Redesigning a minibinder for a Siphonobacter regulator

This site posed the problem of covering a long, largely hydrophobic run of helices while accommodating the charged side chains scattered along it. The target was a predicted transcriptional regulator from Siphonobacter, possibly a single domain of it, and the binder was a helical miniprotein of 93 residues. All structures and binding effects here were computed, not measured, and may be mistaken.

Target sequence: MEKLTPSEEQAMLTLWRIGQGTLGVVLDAMSEPKPHYNTLASTFKNLERKGYVRNKRYGSVYEYYPAVEREQMADRVVEDYFGDSYKSLVTHFAKEQKISADDLRDILSLIEKGKQP

Starting design: SISAEEQREVKKILVRILRGKGDQAEAIREFAERSRNPGLTKFLAWVYFLRREATGKATPEQRKFVERVERKLKKEPPPEIEALRRSVRFFSA

Predicted starting complex, target first:
Amino acid sequence: MEKLTPSEEQAMLTLWRIGQGTLGVVLDAMSEPKPHYNTLASTFKNLERKGYVRNKRYGSVYEYYPAVEREQMADRVVEDYFGDSYKSLVTHFAKEQKISADDLRDILSLIEKGKQP
Amino acid sequence: SISAEEQREVKKILVRILRGKGDQAEAIREFAERSRNPGLTKFLAWVYFLRREATGKATPEQRKFVERVERKLKKEPPPEIEALRRSVRFFSA
């Protein structure tokens, strides 16, 4: 699946948060700095071409909604993005020589402190 | 080297971390109990703490752990580290 640009990521994050909307609604919900309306329209045209969004027409206005759910994106990123491309990063950690049993115990203790919602 | 089974387990835990769902800490602990590779446990912990940091939930000790790991990585940075950071931030927003 084709990767997102930073502008497309910002638009997708906004759309997932609000669920669906017209370009005006999306623009109003976006964090600063905001793109110009015409720029956002081009971004959504690209997102539609890439298969990330779909639209539904209401008269002369288009409402956009995600074609790819946020959870589906995480699965795809791990399979396509972190697979062979990140093997070197994972291998780097796997070869680390200085992790003692005490170090591992400390790591696991830190993980437990992170369980709160 | 990393076995095919270990790679599969690491990928599953990464998906759970990126989704922010389920008991990520328990999954990492169970992996650590079965794995002979503490480096992989450190990798998973680092990704988990990056997500905690991105959502404002990291303890000071977790942030210090991230800083130590990343200082070491910056000396010989794997090309994928910035892509991983962007992915964690993307799914944490």

The starting sequence served as the initial working design. With asparagine in place of the binder's Ser87, predicted binding was unchanged. In the binder's fifth helix, serine had rested against the target's Phe82, and asparagine lay against Val77 and Tyr81 instead, apparently an even trade.

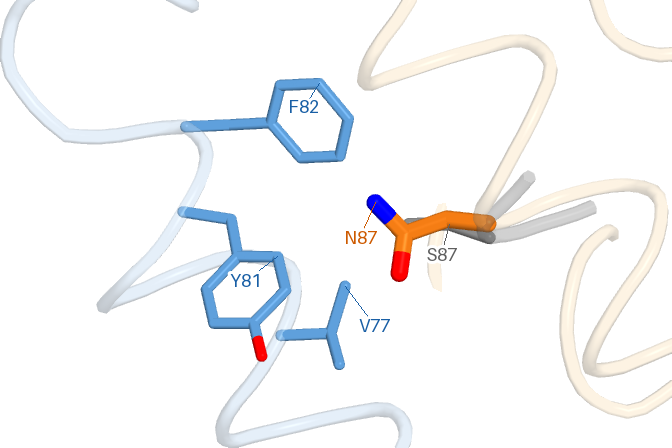
Asparagine (orange) in place of Ser87 (gray), with the target's Val77, Tyr81 and Phe82 in blue. Only one of the repeated predictions is pictured each time, with dashes for its possible hydrogen bonds; the discussion ignores those that don't recur across predictions.

Methionine in place of Phe43 made the modelled binder no more or less sticky. This third-helix position kept the target's Phe93 and exchanged Val90 for Leu89, suggesting that a flexible hydrophobic chain could stand in for the ring.

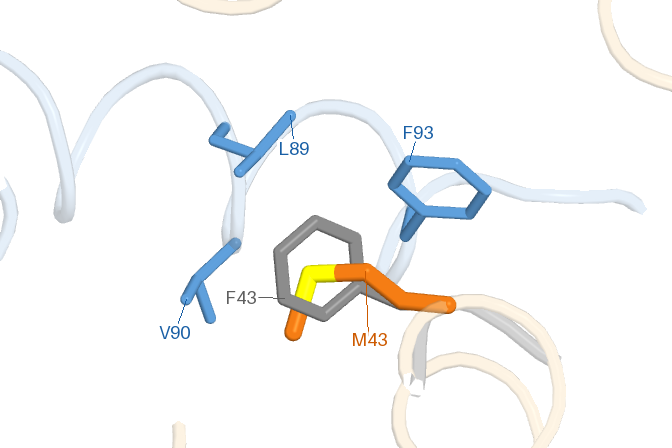
Methionine in place of Phe43, near the target's Leu89, Val90 and Phe93.

Methionine in place of Phe43, together with phenylalanine in place of Gln62, weakened predicted binding. Methionine retained the target's Val90 and Phe93. In the fourth helix, glutamine had hydrogen-bonded to the backbone of the target's Leu110, whereas phenylalanine merely leaned on Leu110 and Gly114. Since methionine alone was tolerated, I suspected the lost hydrogen bond.

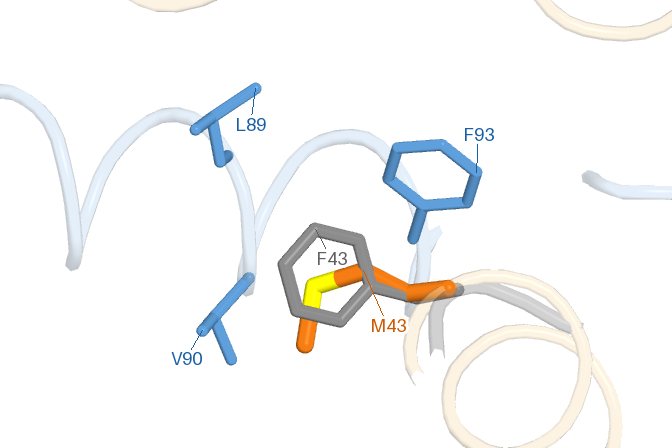
Methionine in place of Phe43 in the double mutant, near the target's Leu89, Val90 and Phe93.

Leucine in place of Val69 and alanine in place of Ser87 left an equally good binder in the prediction. Leucine, in the fourth helix, still met the target's Phe93, and alanine still met Phe82, so the serine hydroxyl seemed dispensable.

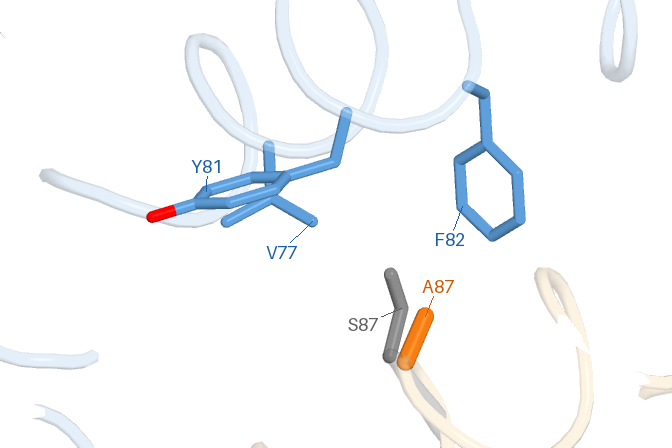
Alanine in place of Ser87, near the target's Val77, Tyr81 and Phe82.

For isoleucine in place of Leu14, expected binding was on par with the working design's. From the first helix, leucine had only grazed the target's Val78 and Phe82. Isoleucine settled against both, but the closer contact brought no evident gain.

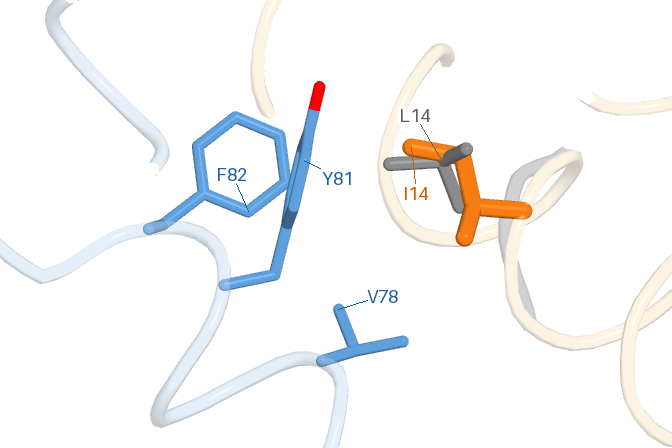
Isoleucine in place of Leu14, near the target's Val78, Tyr81 and Phe82.

I'd call glutamine in place of Lys11, combined with glutamate in place of Lys72, neutral for predicted binding. Glutamine preserved the first helix's contact with the target's Val78. In the fourth helix, a salt bridge to the target's Glu96 became a meeting of like charges, so that bridge probably contributed little.

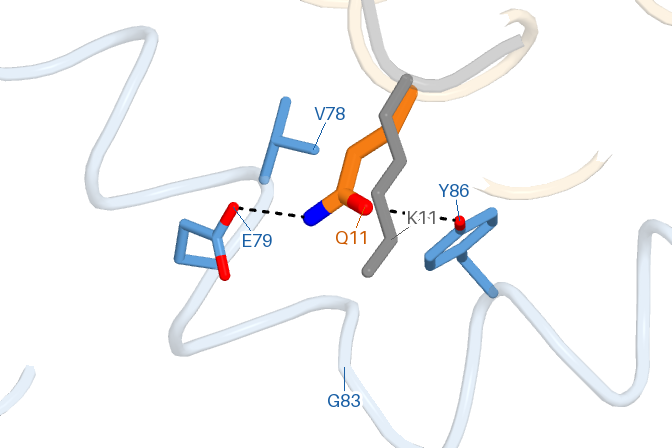
Glutamine in place of Lys11, near the target's Val78, Glu79 and Tyr86.

With isoleucine in place of Leu84 and asparagine in place of Ser87, computed binding was unchanged. Both fifth-helix positions left the target's Phe82, isoleucine for Tyr81 and asparagine for Val77, staying on the same hydrophobic patch. The working design was still the starting sequence.

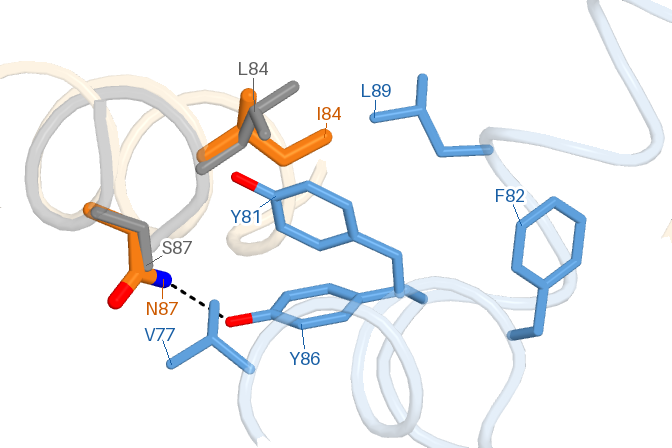
Isoleucine in place of Leu84 and asparagine in place of Ser87, near the target's Val77, Tyr81 and Phe82.

Glutamate in place of Leu14 made the modelled binder stickier. Where leucine had made only glancing contact, glutamate hydrogen-bonded to the target's Tyr81 and lay against Tyr81, Phe82 and Tyr86. The binder's Gln7 and Lys11 also gained backbone hydrogen bonds with Tyr86, while the first helix gave up Val78. Glutamate offers methylenes to aromatic rings and a carboxylate to a tyrosine hydroxyl, which may explain why it did what isoleucine could not. This mutant became the working design.

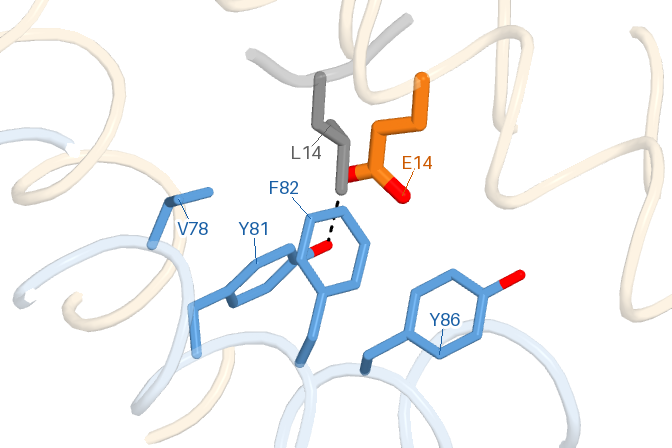
Glutamate in place of Leu14, near the target's Val78, Tyr81, Phe82 and Tyr86.

Glutamate in place of Ala32 greatly weakened predicted binding. The alanine, in the second helix, had sat against the target's Leu108. The mutant could not be placed reliably on the target, so I could only infer that a larger, charged group did not fit that hydrophobic contact.

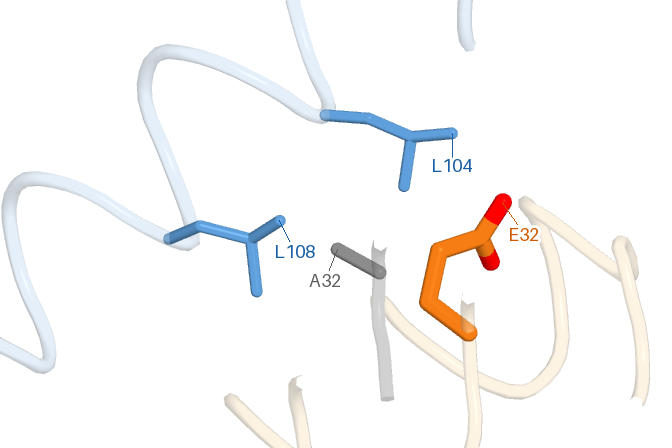
Glutamate in place of Ala32, near the target's Leu104 and Leu108.

Leucine in place of Phe91 left a stronger binder in the prediction. At the end of the fifth helix, leucine touched the target's Ala74 and Val78 just as phenylalanine had, and a backbone hydrogen bond with Arg70 disappeared. The smaller side chain may have fitted more easily, but the contacts did not explain the gain. Leu91 joined Glu14 in the working design.

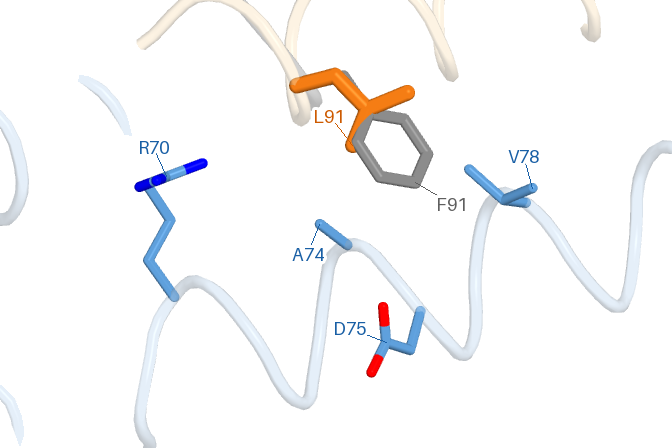
Leucine in place of Phe91, near the target's Arg70, Ala74, Asp75 and Val78.

For alanine in place of Glu14 with tryptophan in place of Phe90, expected binding was weaker than the working design's. Alanine kept only the target's Phe82, losing Tyr86 and the hydrogen bond to Tyr81. Tryptophan held most of the fifth-helix phenylalanine's site, including the target's Leu13, Trp16, Met73 and Val77; it lost Ala74, reached Leu4 and hydrogen-bonded to Glu9. Removing the glutamate was a plausible cause, but neither mutation was tested alone.

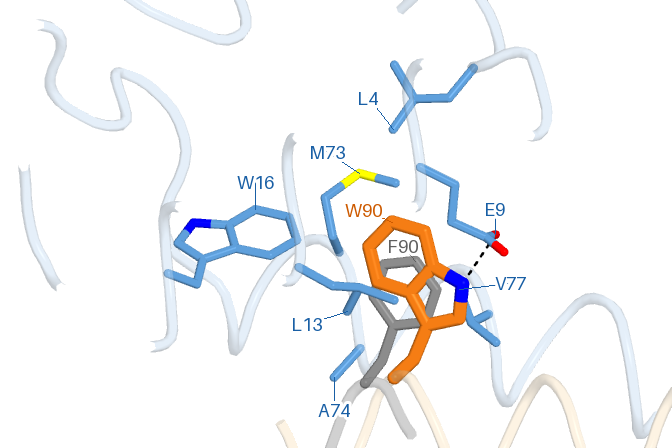
Tryptophan in place of Phe90, near the target's Leu4, Glu9, Leu13, Trp16 and Met73.

I'd call isoleucine in place of Leu84, this time alone, a loser for predicted binding. Both side chains met the target's Tyr81 and Leu89, so the contacts offered no explanation. Branching at the beta carbon suits helices less well, but the same mutation had been tolerated alongside Asn87 in the starting design, so any penalty seemed to depend on its surroundings.

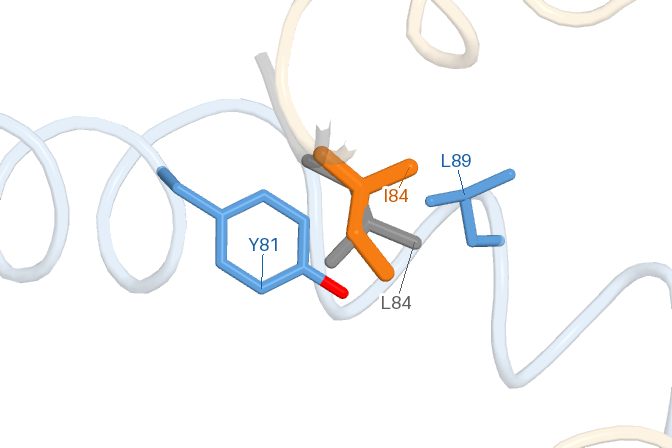
Isoleucine in place of Leu84, near the target's Tyr81 and Leu89.

With histidine in place of Gln7, predicted binding was unchanged. This first-helix position kept its backbone hydrogen bond with the target's Tyr86 and its contact with Lys87. The ring added packing against Tyr86 and Val90, perhaps offset by the binder's Phe43 losing Tyr86.

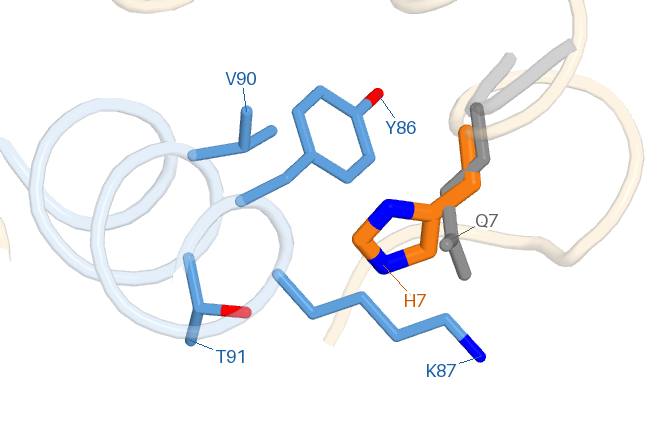
Histidine in place of Gln7, near the target's Tyr86, Lys87 and Val90.

Arginine in place of Lys72 made the modelled binder neither more nor less sticky. Lysine's salt bridge to the target's Glu96 dwindled to a marginal contact, again suggesting that this pairing mattered little.

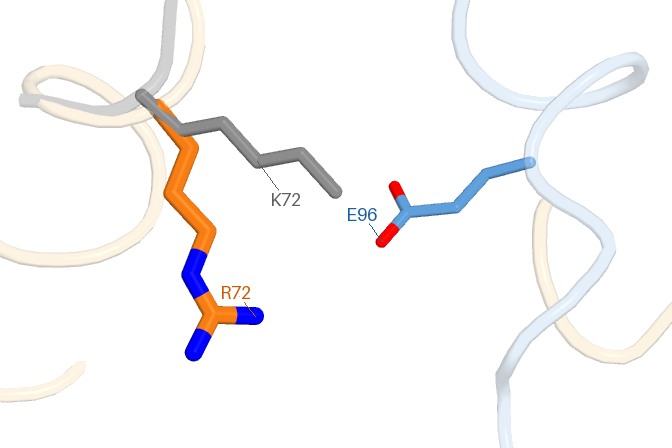
Arginine in place of Lys72, near the target's Glu96.

Leucine in place of Asn37 left predicted binding as it was. From the loop before the third helix, asparagine had touched the target's Ala94 and hydrogen-bonded to its backbone. Leucine hardly reached it, although the binder's Ile2 picked up Ala94 and may have compensated.

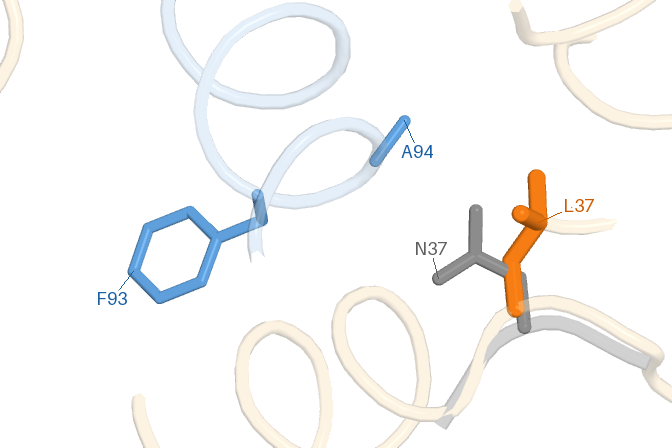
Leucine in place of Asn37, near the target's Phe93 and Ala94.

Glutamate in place of Gln7, with histidine in place of Pro77, left a stronger binder in the prediction. Glutamate kept the backbone hydrogen bond with the target's Tyr86, added packing against that residue and formed a salt bridge with Lys87. In the loop before the fifth helix, proline had made no lasting contact, whereas histidine hydrogen-bonded to the target's Ser88 and rested against His92. Either new polar pairing could have helped, and both mutations entered the working design.

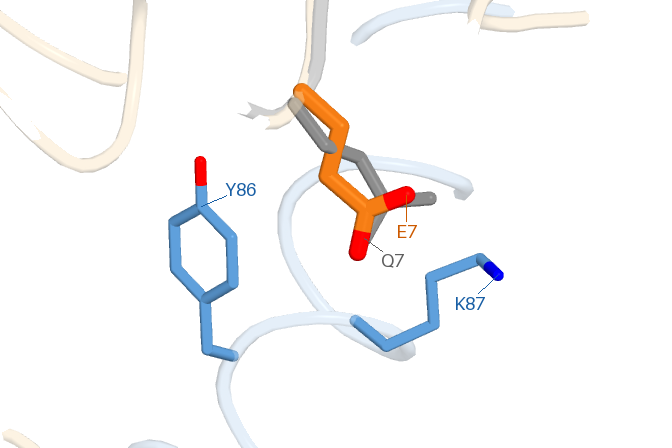
Glutamate in place of Gln7, near the target's Tyr86 and Lys87.

For valine in place of Ile2, expected binding was on par with the working design's. The shorter side chain still reached the target's Val90 from the binder's N-terminal loop. The binder's Glu7 lost its salt bridge to the target's Lys87 without evident cost, which cautioned against making much of that bridge.

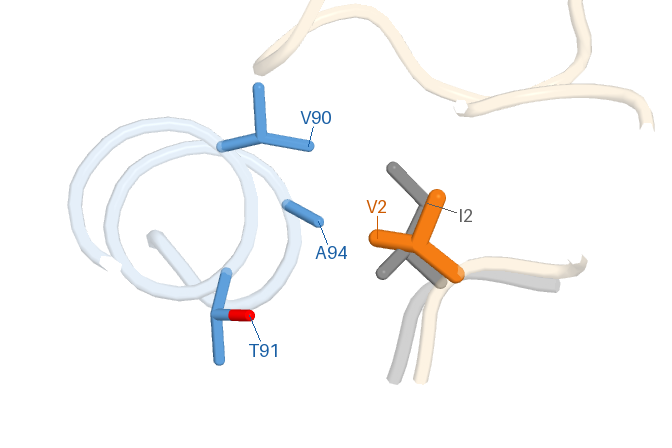
Valine in place of Ile2, near the target's Val90, Thr91 and Ala94.

I'd call isoleucine in place of Val10, together with arginine in place of Leu91, neutral for predicted binding. Isoleucine kept the first helix's contact with the target's Tyr86. Arginine, like leucine, met Val78, and it also touched Ala74 and formed salt bridges with Glu71 and Asp75, while the binder's Glu7 again lost its bridge. Exposed ion pairs often gain little over hydration, which might explain the even result.

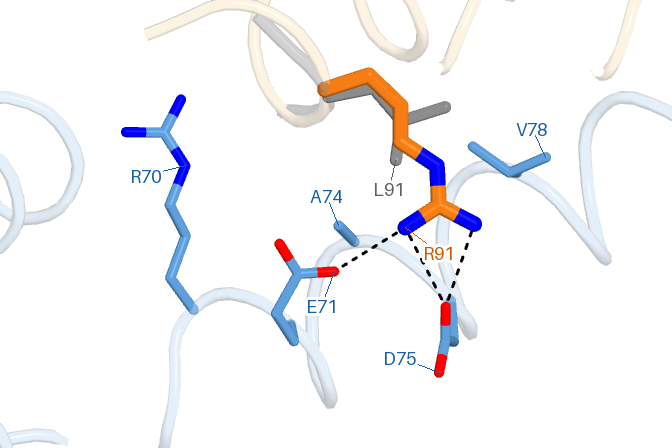
Arginine in place of Leu91, near the target's Glu71, Ala74, Asp75 and Val78.

The best design overall carried Glu7, Glu14, His77 and Leu91. It was predicted to bind far better than the start, with a confidently modelled interface.

Final design: SISAEEEREVKKIEVRILRGKGDQAEAIREFAERSRNPGLTKFLAWVYFLRREATGKATPEQRKFVERVERKLKKEHPPEIEALRRSVRFLSA

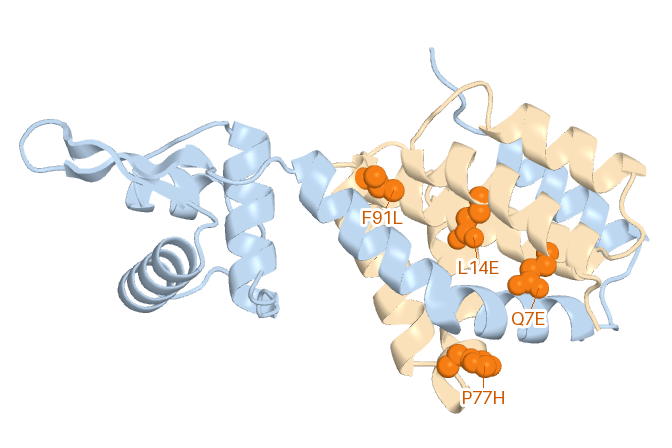
The final complex, with the target in pale blue, the binder in pale orange and the side chains that differ from the start as orange spheres.

Taken together, the predictions favored a broad hydrophobic contact with well-placed polar groups. The binder's Phe43, Trp46, Val69 and Leu73 covered the target's Phe93, while Ile28, Ala45, Phe49 and Phe65 covered the stretch from the target's Ile107 to Ile111, and Phe90 sat among the target's Leu13, Trp16 and Met73. Most of these went untested, although methionine at 43 and leucine at 69 were tolerated.

The clearest predicted preferences in the binder were for glutamate at 14, facing the target's Tyr81, Phe82 and Tyr86, and for leucine over phenylalanine at 91. Glutamate at 7 and histidine at 77 were favored as a pair. The models also argued for keeping a small nonpolar residue at 32, leucine at 84 and probably a hydrogen-bond donor at 62, while positions 2, 37, 72 and 87 were forgiving, and extra salt bridges did not reliably help. The things to avoid were glutamate against the target's Leu108 above all, then isoleucine at 84 in the improved design, probably phenylalanine at 62, and alanine at 14 combined with tryptophan at 90.